Client: One lysine in this site is flanked by a binder helix and hydrogen-bonded to the backbone of a binder loop. It belongs to the target, ribonuclease VapC from a Flavobacteriales bacterium.

Target: MSGESLVLDTNVALFLLRGDRSAADAIAGQRVVISFITYMELLSKPGMSRAETKAVTAFVNEWPMIELDARIMEEAIRLRKTYRLKIPDAIVAATALTQQIPLLTADGDFERIKDEVAVLMYEV

Starting binder, 89 residues: DDEELEALMDSMEASLGSDPANAEALEILDEFRAVRDDDDLSDEETMRRLRRLQRKWRAFRRRNPNMFKVPMSREELLELLFRLFRRRR

Consultant: That is Lys54. Every structure here is modelled, and every verdict on binding is a prediction from it, not a measurement. Replacements are in the binder, their contact partners are in the target, and each mutant is compared with the parent sequence, the best so far.

Client: Met9 touches Ala51 and Glu52, Arg33 hydrogen-bonds to Ser44's backbone, and Arg51 lies against Asp69 and Met73. How do M9L, R33K and R51A look for binding?

Consultant: Unremarkable, with predicted binding unchanged. Leu9 keeps Ala51, Lys33 touches Ser44 without the bond, and Ala51 of the binder keeps Met73. The lost contacts seem dispensable.

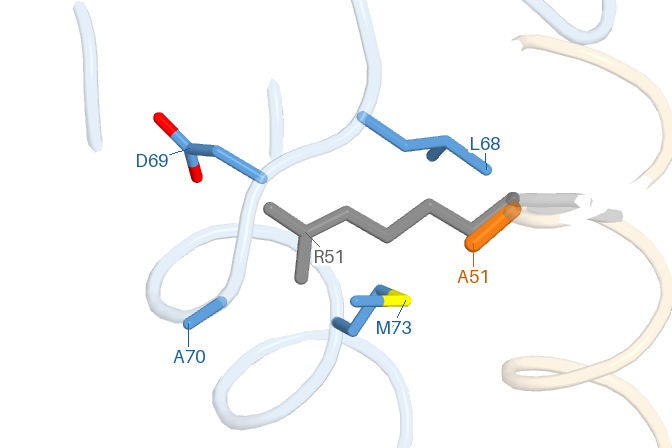
R51A near target Asp69 and Met73, with the old side chain gray, the new one orange and target residues blue. These views use one predicted model apiece and draw its polar contacts as dashes; the discussion ignores those that don't recur across predictions.

Client: Leu81 meets Ala55, Val56 and Phe59, Leu84 meets Glu52, and Phe85 covers Leu14, Leu17, Arg18, Lys45 and Val56. After L81I, L84N and F85E, is binding more or less avid?

Consultant: Apparently neither, in the model. Ile81 and Asn84 lose most contact, but Glu85 forms a salt bridge with Lys45, perhaps offsetting the lost packing.

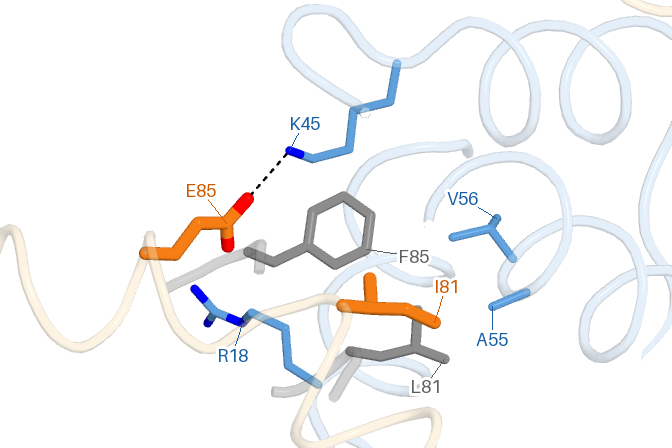
F85E and L81I near target Arg18, Lys45, Ala55 and Val56, with the old binder overlaid on the new pose.

Client: Met12 touches Ala51 and Lys54, and Leu29 touches Met40 and Leu43. Do M12Y and L29F bring stronger binding?

Consultant: No, predicted binding matches the parent's. Both rings keep those partners, and Phe29 adds Ser44 and Thr53. There seems to be room for bulk, but no reward.

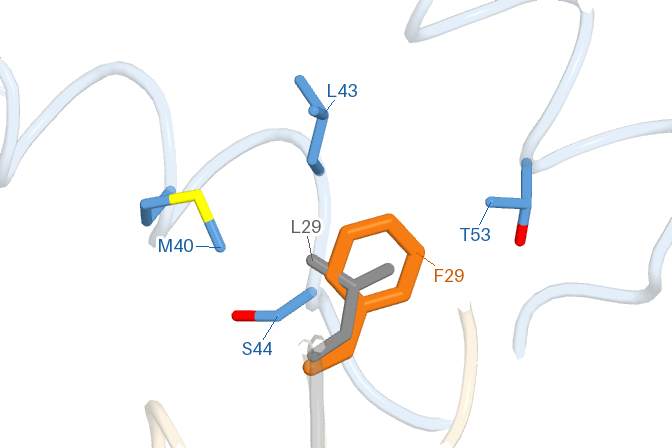
L29F with target Met40, Leu43, Ser44 and Thr53.

Client: Glu44 rests on Ile77, and Phe82 on Arg18 and Gly19. Do E44D and F82H weaken or strengthen binding?

Consultant: They strengthen it, by prediction, and both are carried forward. Asp44 only grazes Ile77. His82 keeps the old partners and hydrogen-bonds to the backbone of Leu16 and Leu17. A polar ring may suit this exposed helix end, though neither replacement is tested alone.

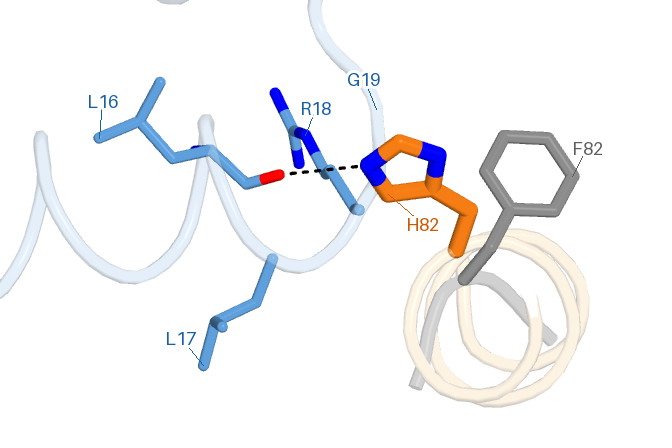
F82H beside target Leu16, Leu17, Arg18 and Gly19.

Client: Arg33 bonds to Ser44, Val70 touches Lys54 and Ala58, and Phe85 spans a patch including Leu17 and Val56. Rank R33F, V70I and F85Q against the new parent.

Consultant: The parent is predicted to bind more strongly. Phe33 only brushes Ser44 and Pro46, Ile70 adds Ala55, and Gln85 retains just Arg18. Glutamine may give up the ring's packing without glutamate's compensating salt bridge, but the other replacements could contribute.

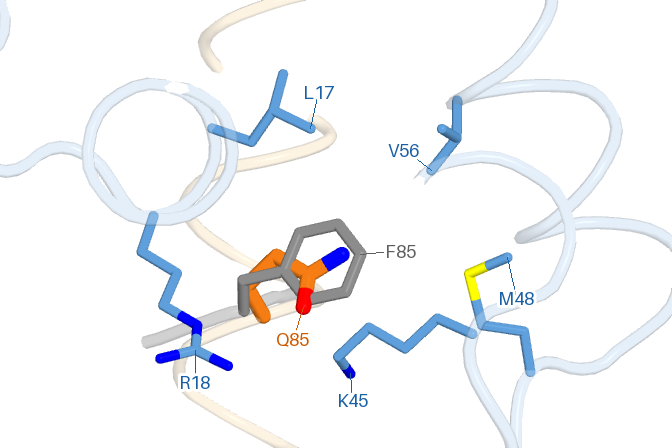
F85Q with target Leu17, Arg18, Lys45, Met48 and Val56.

Client: Asn22 has no lasting contact, Phe68 touches Lys54 and Thr57, and Leu81 meets Ala55, Val56 and Phe59. Is binding preserved with N22W, F68L and L81V?

Consultant: Preserved and improved, in the prediction, so all three join the parent sequence. Trp22 lies against Arg50, Thr53 and Lys54 and hydrogen-bonds to Arg50's backbone. Leu68 keeps Thr57, while Val81 meets Leu17 and Phe59. The indole's added surface is a plausible cause, though not isolated.

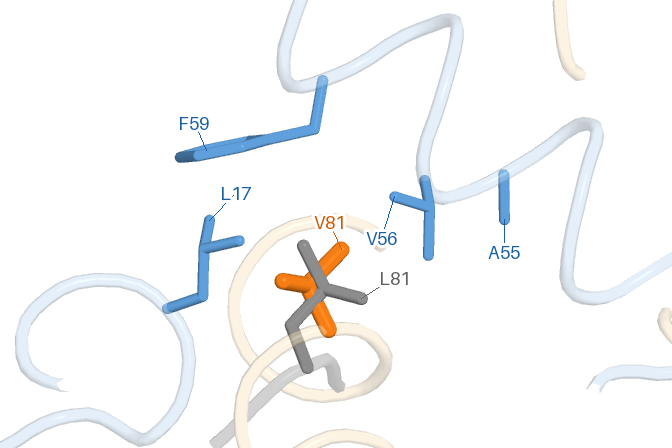
L81V among target Leu17, Ala55, Val56 and Phe59.

Client: Met47 sits against Met73, Ile77 and Ile91, while Arg61 skims Tyr39 and Asn61. How do M47L and R61K look?

Consultant: Unremarkable; computed binding holds steady. Leu47 keeps all three partners and adds Ile87, and Lys61 hydrogen-bonds to the target's Asn61. Leucine apparently suits this hydrophobic patch about as well as methionine.

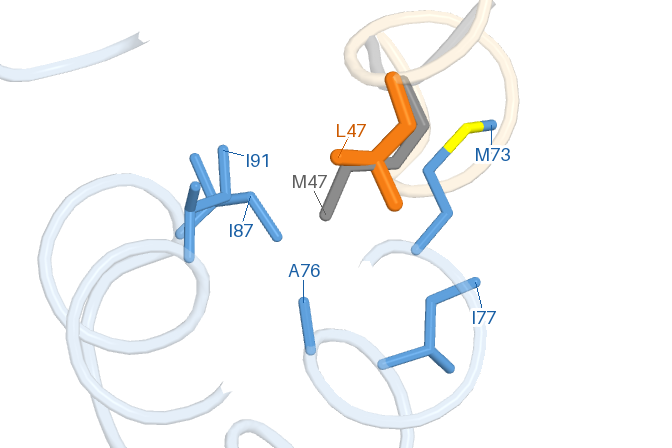
M47L with target Met73, Ala76, Ile77, Ile87 and Ile91.

Client: Arg33 still bonds to Ser44, and Arg51 touches Asp69 and Met73. After just R33K and R51A, is binding more or less avid?

Consultant: Neither, the model suggests. The Ser44 bond and Asp69 contact disappear again, so neither arginine seems essential.

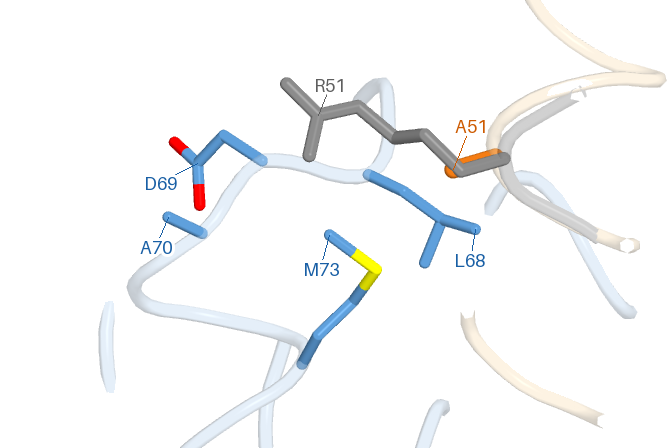
R51A beside target Leu68, Asp69, Ala70 and Met73.

Client: Leu5 has no regular partner, Arg33 has its Ser44 bond, and Leu53 grazes Phe36. Do L5P, R33K and L53I bring stronger binding?

Consultant: No, expected binding matches the parent's. Pro5 stays clear, Lys33 touches Ser44, and Ile53 brushes Phe36 and Met40. These changes are probably too peripheral to matter.

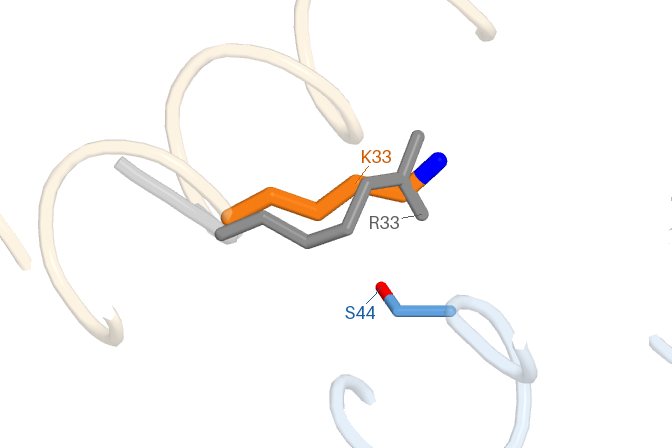
R33K next to target Ser44.

Client: His82 has a backbone bond to Leu17 and touches Arg18 and Gly19. Leu84 meets Glu52, and Arg88 has no steady partner. Do H82A, L84I and R88H weaken or strengthen binding?

Consultant: Neither; the prediction is steady. Ala82 keeps only Arg18, while Ile84 adds Met48 and Val56. His88 reaches Lys45, Gly47 and Met48 and hydrogen-bonds to Glu52. Gains may balance losses.

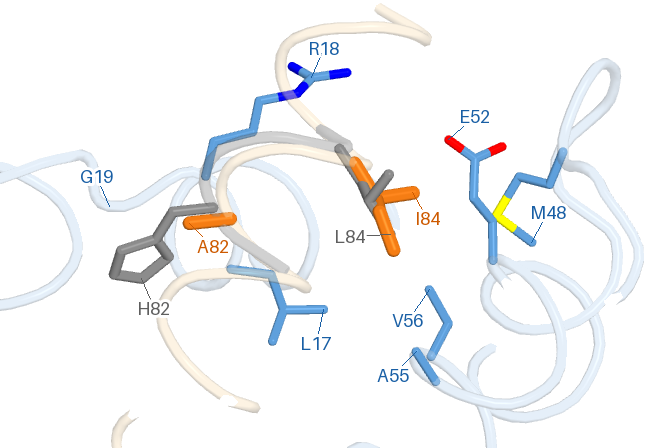
L84I and H82A near target Leu17, Arg18, Met48, Glu52 and Val56.

Client: Phe32 covers Ile37, Met40, Glu41 and Ser44, and Leu77 covers Ala55, Ala58 and Phe59. Rank F32M and L77E against the parent.

Consultant: The parent binds more strongly in the model. Met32 loses Ile37 and Glu41, and Glu77 keeps only Phe59. Giving up a broad ring and putting charge on a nonpolar patch could each be costly.

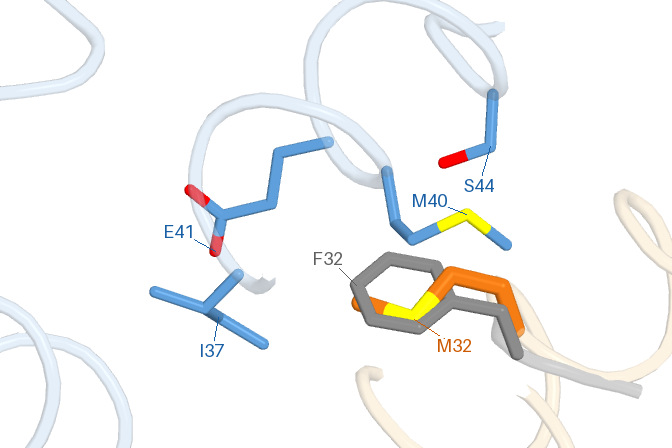
F32M with target Ile37, Met40, Glu41 and Ser44.

Client: Met12 touches Ala51 and Lys54, while Asp19 and Asn64 make no lasting contact. Is binding preserved with M12L, D19N and N64H?

Consultant: No, predicted binding is reduced. Leu12 keeps both partners, Asn19 grazes Arg50, and His64 stays clear, which explains little. However, binder Glu13 and Trp22 lose hydrogen bonds to Arg50's backbone, and Glu13 also loses its Ser49 bond, so the effect may be indirect.

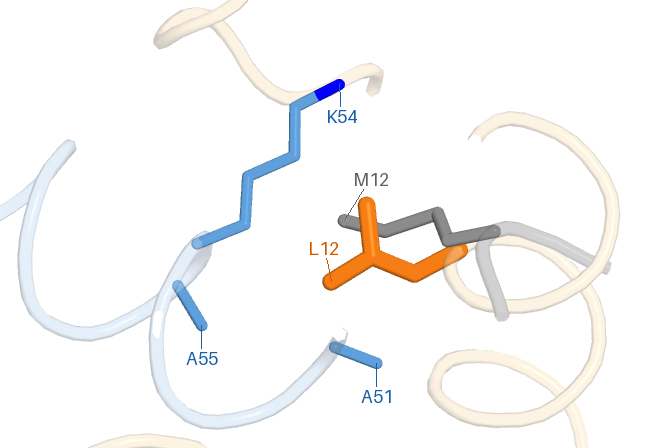
M12L near target Ala51, Lys54 and Ala55.

Client: Glu13 hydrogen-bonds to Ser49 and the backbone of Arg50 and Ala51, and forms a salt bridge with Arg50. Met47 meets Met73, Ile77 and Ile91. How do E13S and M47I look?

Consultant: Poor; modelled binding deteriorates. Ser13 only skims Ala51, and Ile47 loses Ile91. Serine probably lacks the reach and charge to cap the start of that target helix, though isoleucine may share the blame.

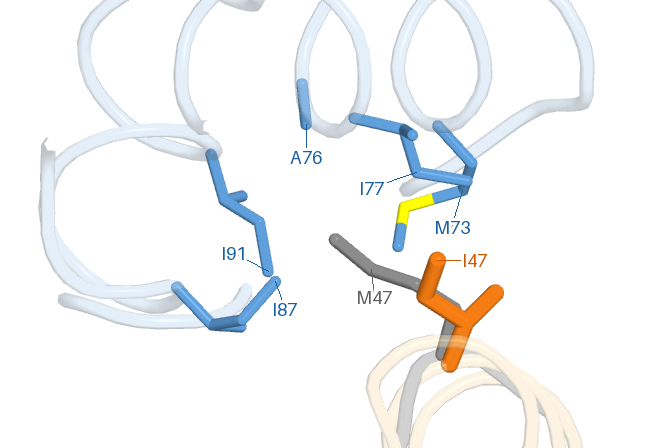
M47I with target Met73, Ala76, Ile77, Ile87 and Ile91.

Client: Arg51 touches Asp69 and Met73, Leu68 touches Thr57, and Leu78 touches Phe59. After R51E, L68E and L78D, is binding more or less avid?

Consultant: Apparently neither, as computed. Glu51 keeps Met73, while Glu68 and Asp78 make only glancing contacts. These positions may be exposed enough to accommodate charge.

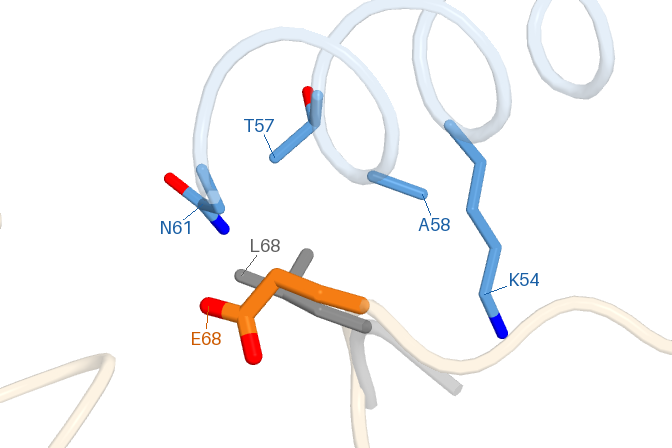
L68E near target Lys54, Thr57, Ala58 and Asn61.

Client: His82 contacts Leu17, Arg18 and Gly19, and Leu84 contacts Glu52. Do H82A and L84I, without R88H, bring stronger binding?

Consultant: No, predicted binding matches the parent's. Ala82 again keeps only Arg18, and Ile84 adds Met48 and Val56. So His88 apparently adds little, and His82 is replaceable, at least alongside Ile84.

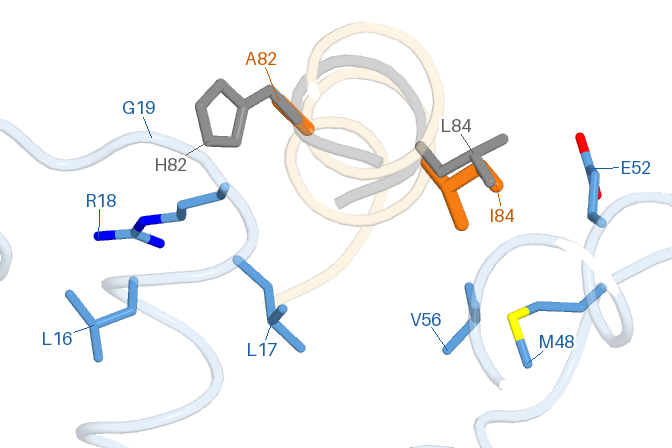
H82A and L84I near target Leu17, Arg18, Met48, Glu52 and Val56.

Client: Arg51 lies against Asp69 and Met73, and Lys69's backbone bonds to Lys54. Do R51K and K69M weaken or strengthen binding?

Consultant: Neither; modelled binding is steady. Lys51 touches Leu68 and Met73. Met69 keeps the bond, presumably because it involves only the binder's main chain.

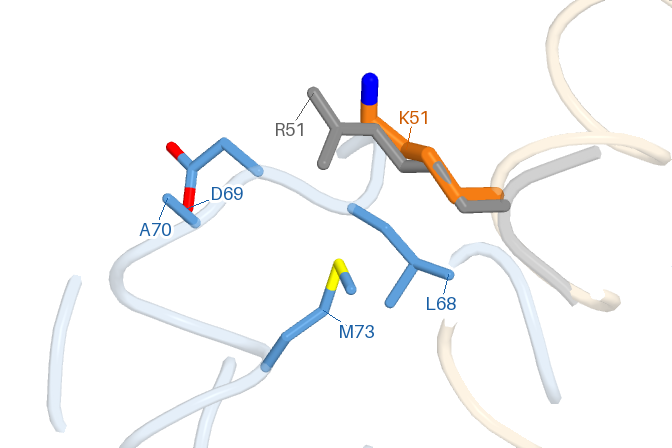
R51K beside target Leu68, Asp69, Ala70 and Met73.

Client: Which design comes out best overall?

Consultant: The one carrying N22W, E44D, F68L, L81V and F82H. It is predicted to bind far better than the start, with a confidently modelled interface.

Final binder: DDEELEALMDSMEASLGSDPAWAEALEILDEFRAVRDDDDLSDDETMRRLRRLQRKWRAFRRRNPNMLKVPMSREELLELVHRLFRRRR

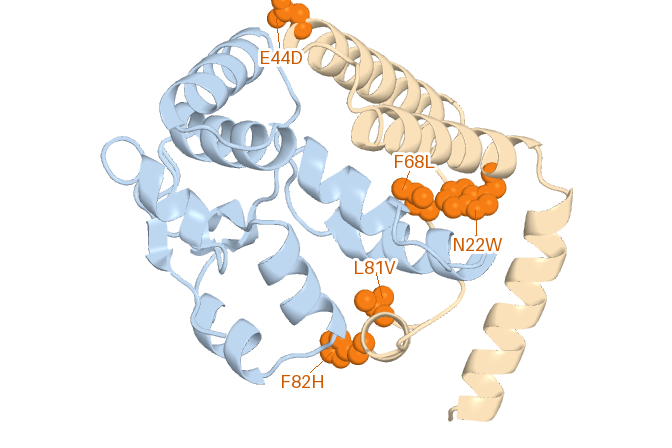
The final complex, target pale blue and binder pale orange, with changed side chains as orange spheres.

Client: What does this target want from a binder?

Consultant: The predictions favor Glu13 and Trp22 around the target's Ser49 to Lys54, combining backbone hydrogen bonds with aromatic packing. They favor hydrophobic binder residues elsewhere: Phe32 over Ile37 and Met40, methionine or leucine at 47 reaching Ile91, Leu77 and Val81 by Phe59, and Phe85 over Leu17 and Val56.

Binder Asp43, Gln54, Trp57 and Arg58 supply further polar contacts, but are never varied. Positions 51, 68, 69 and 78 look tolerant, and extra contacts alone often bring no predicted gain.

The predictions argue against shortening Glu13 or disturbing its bonds, giving up Phe32's ring, charging position 77, or putting glutamine at 85. Each warning comes from combined replacements, so individual blame remains an inference.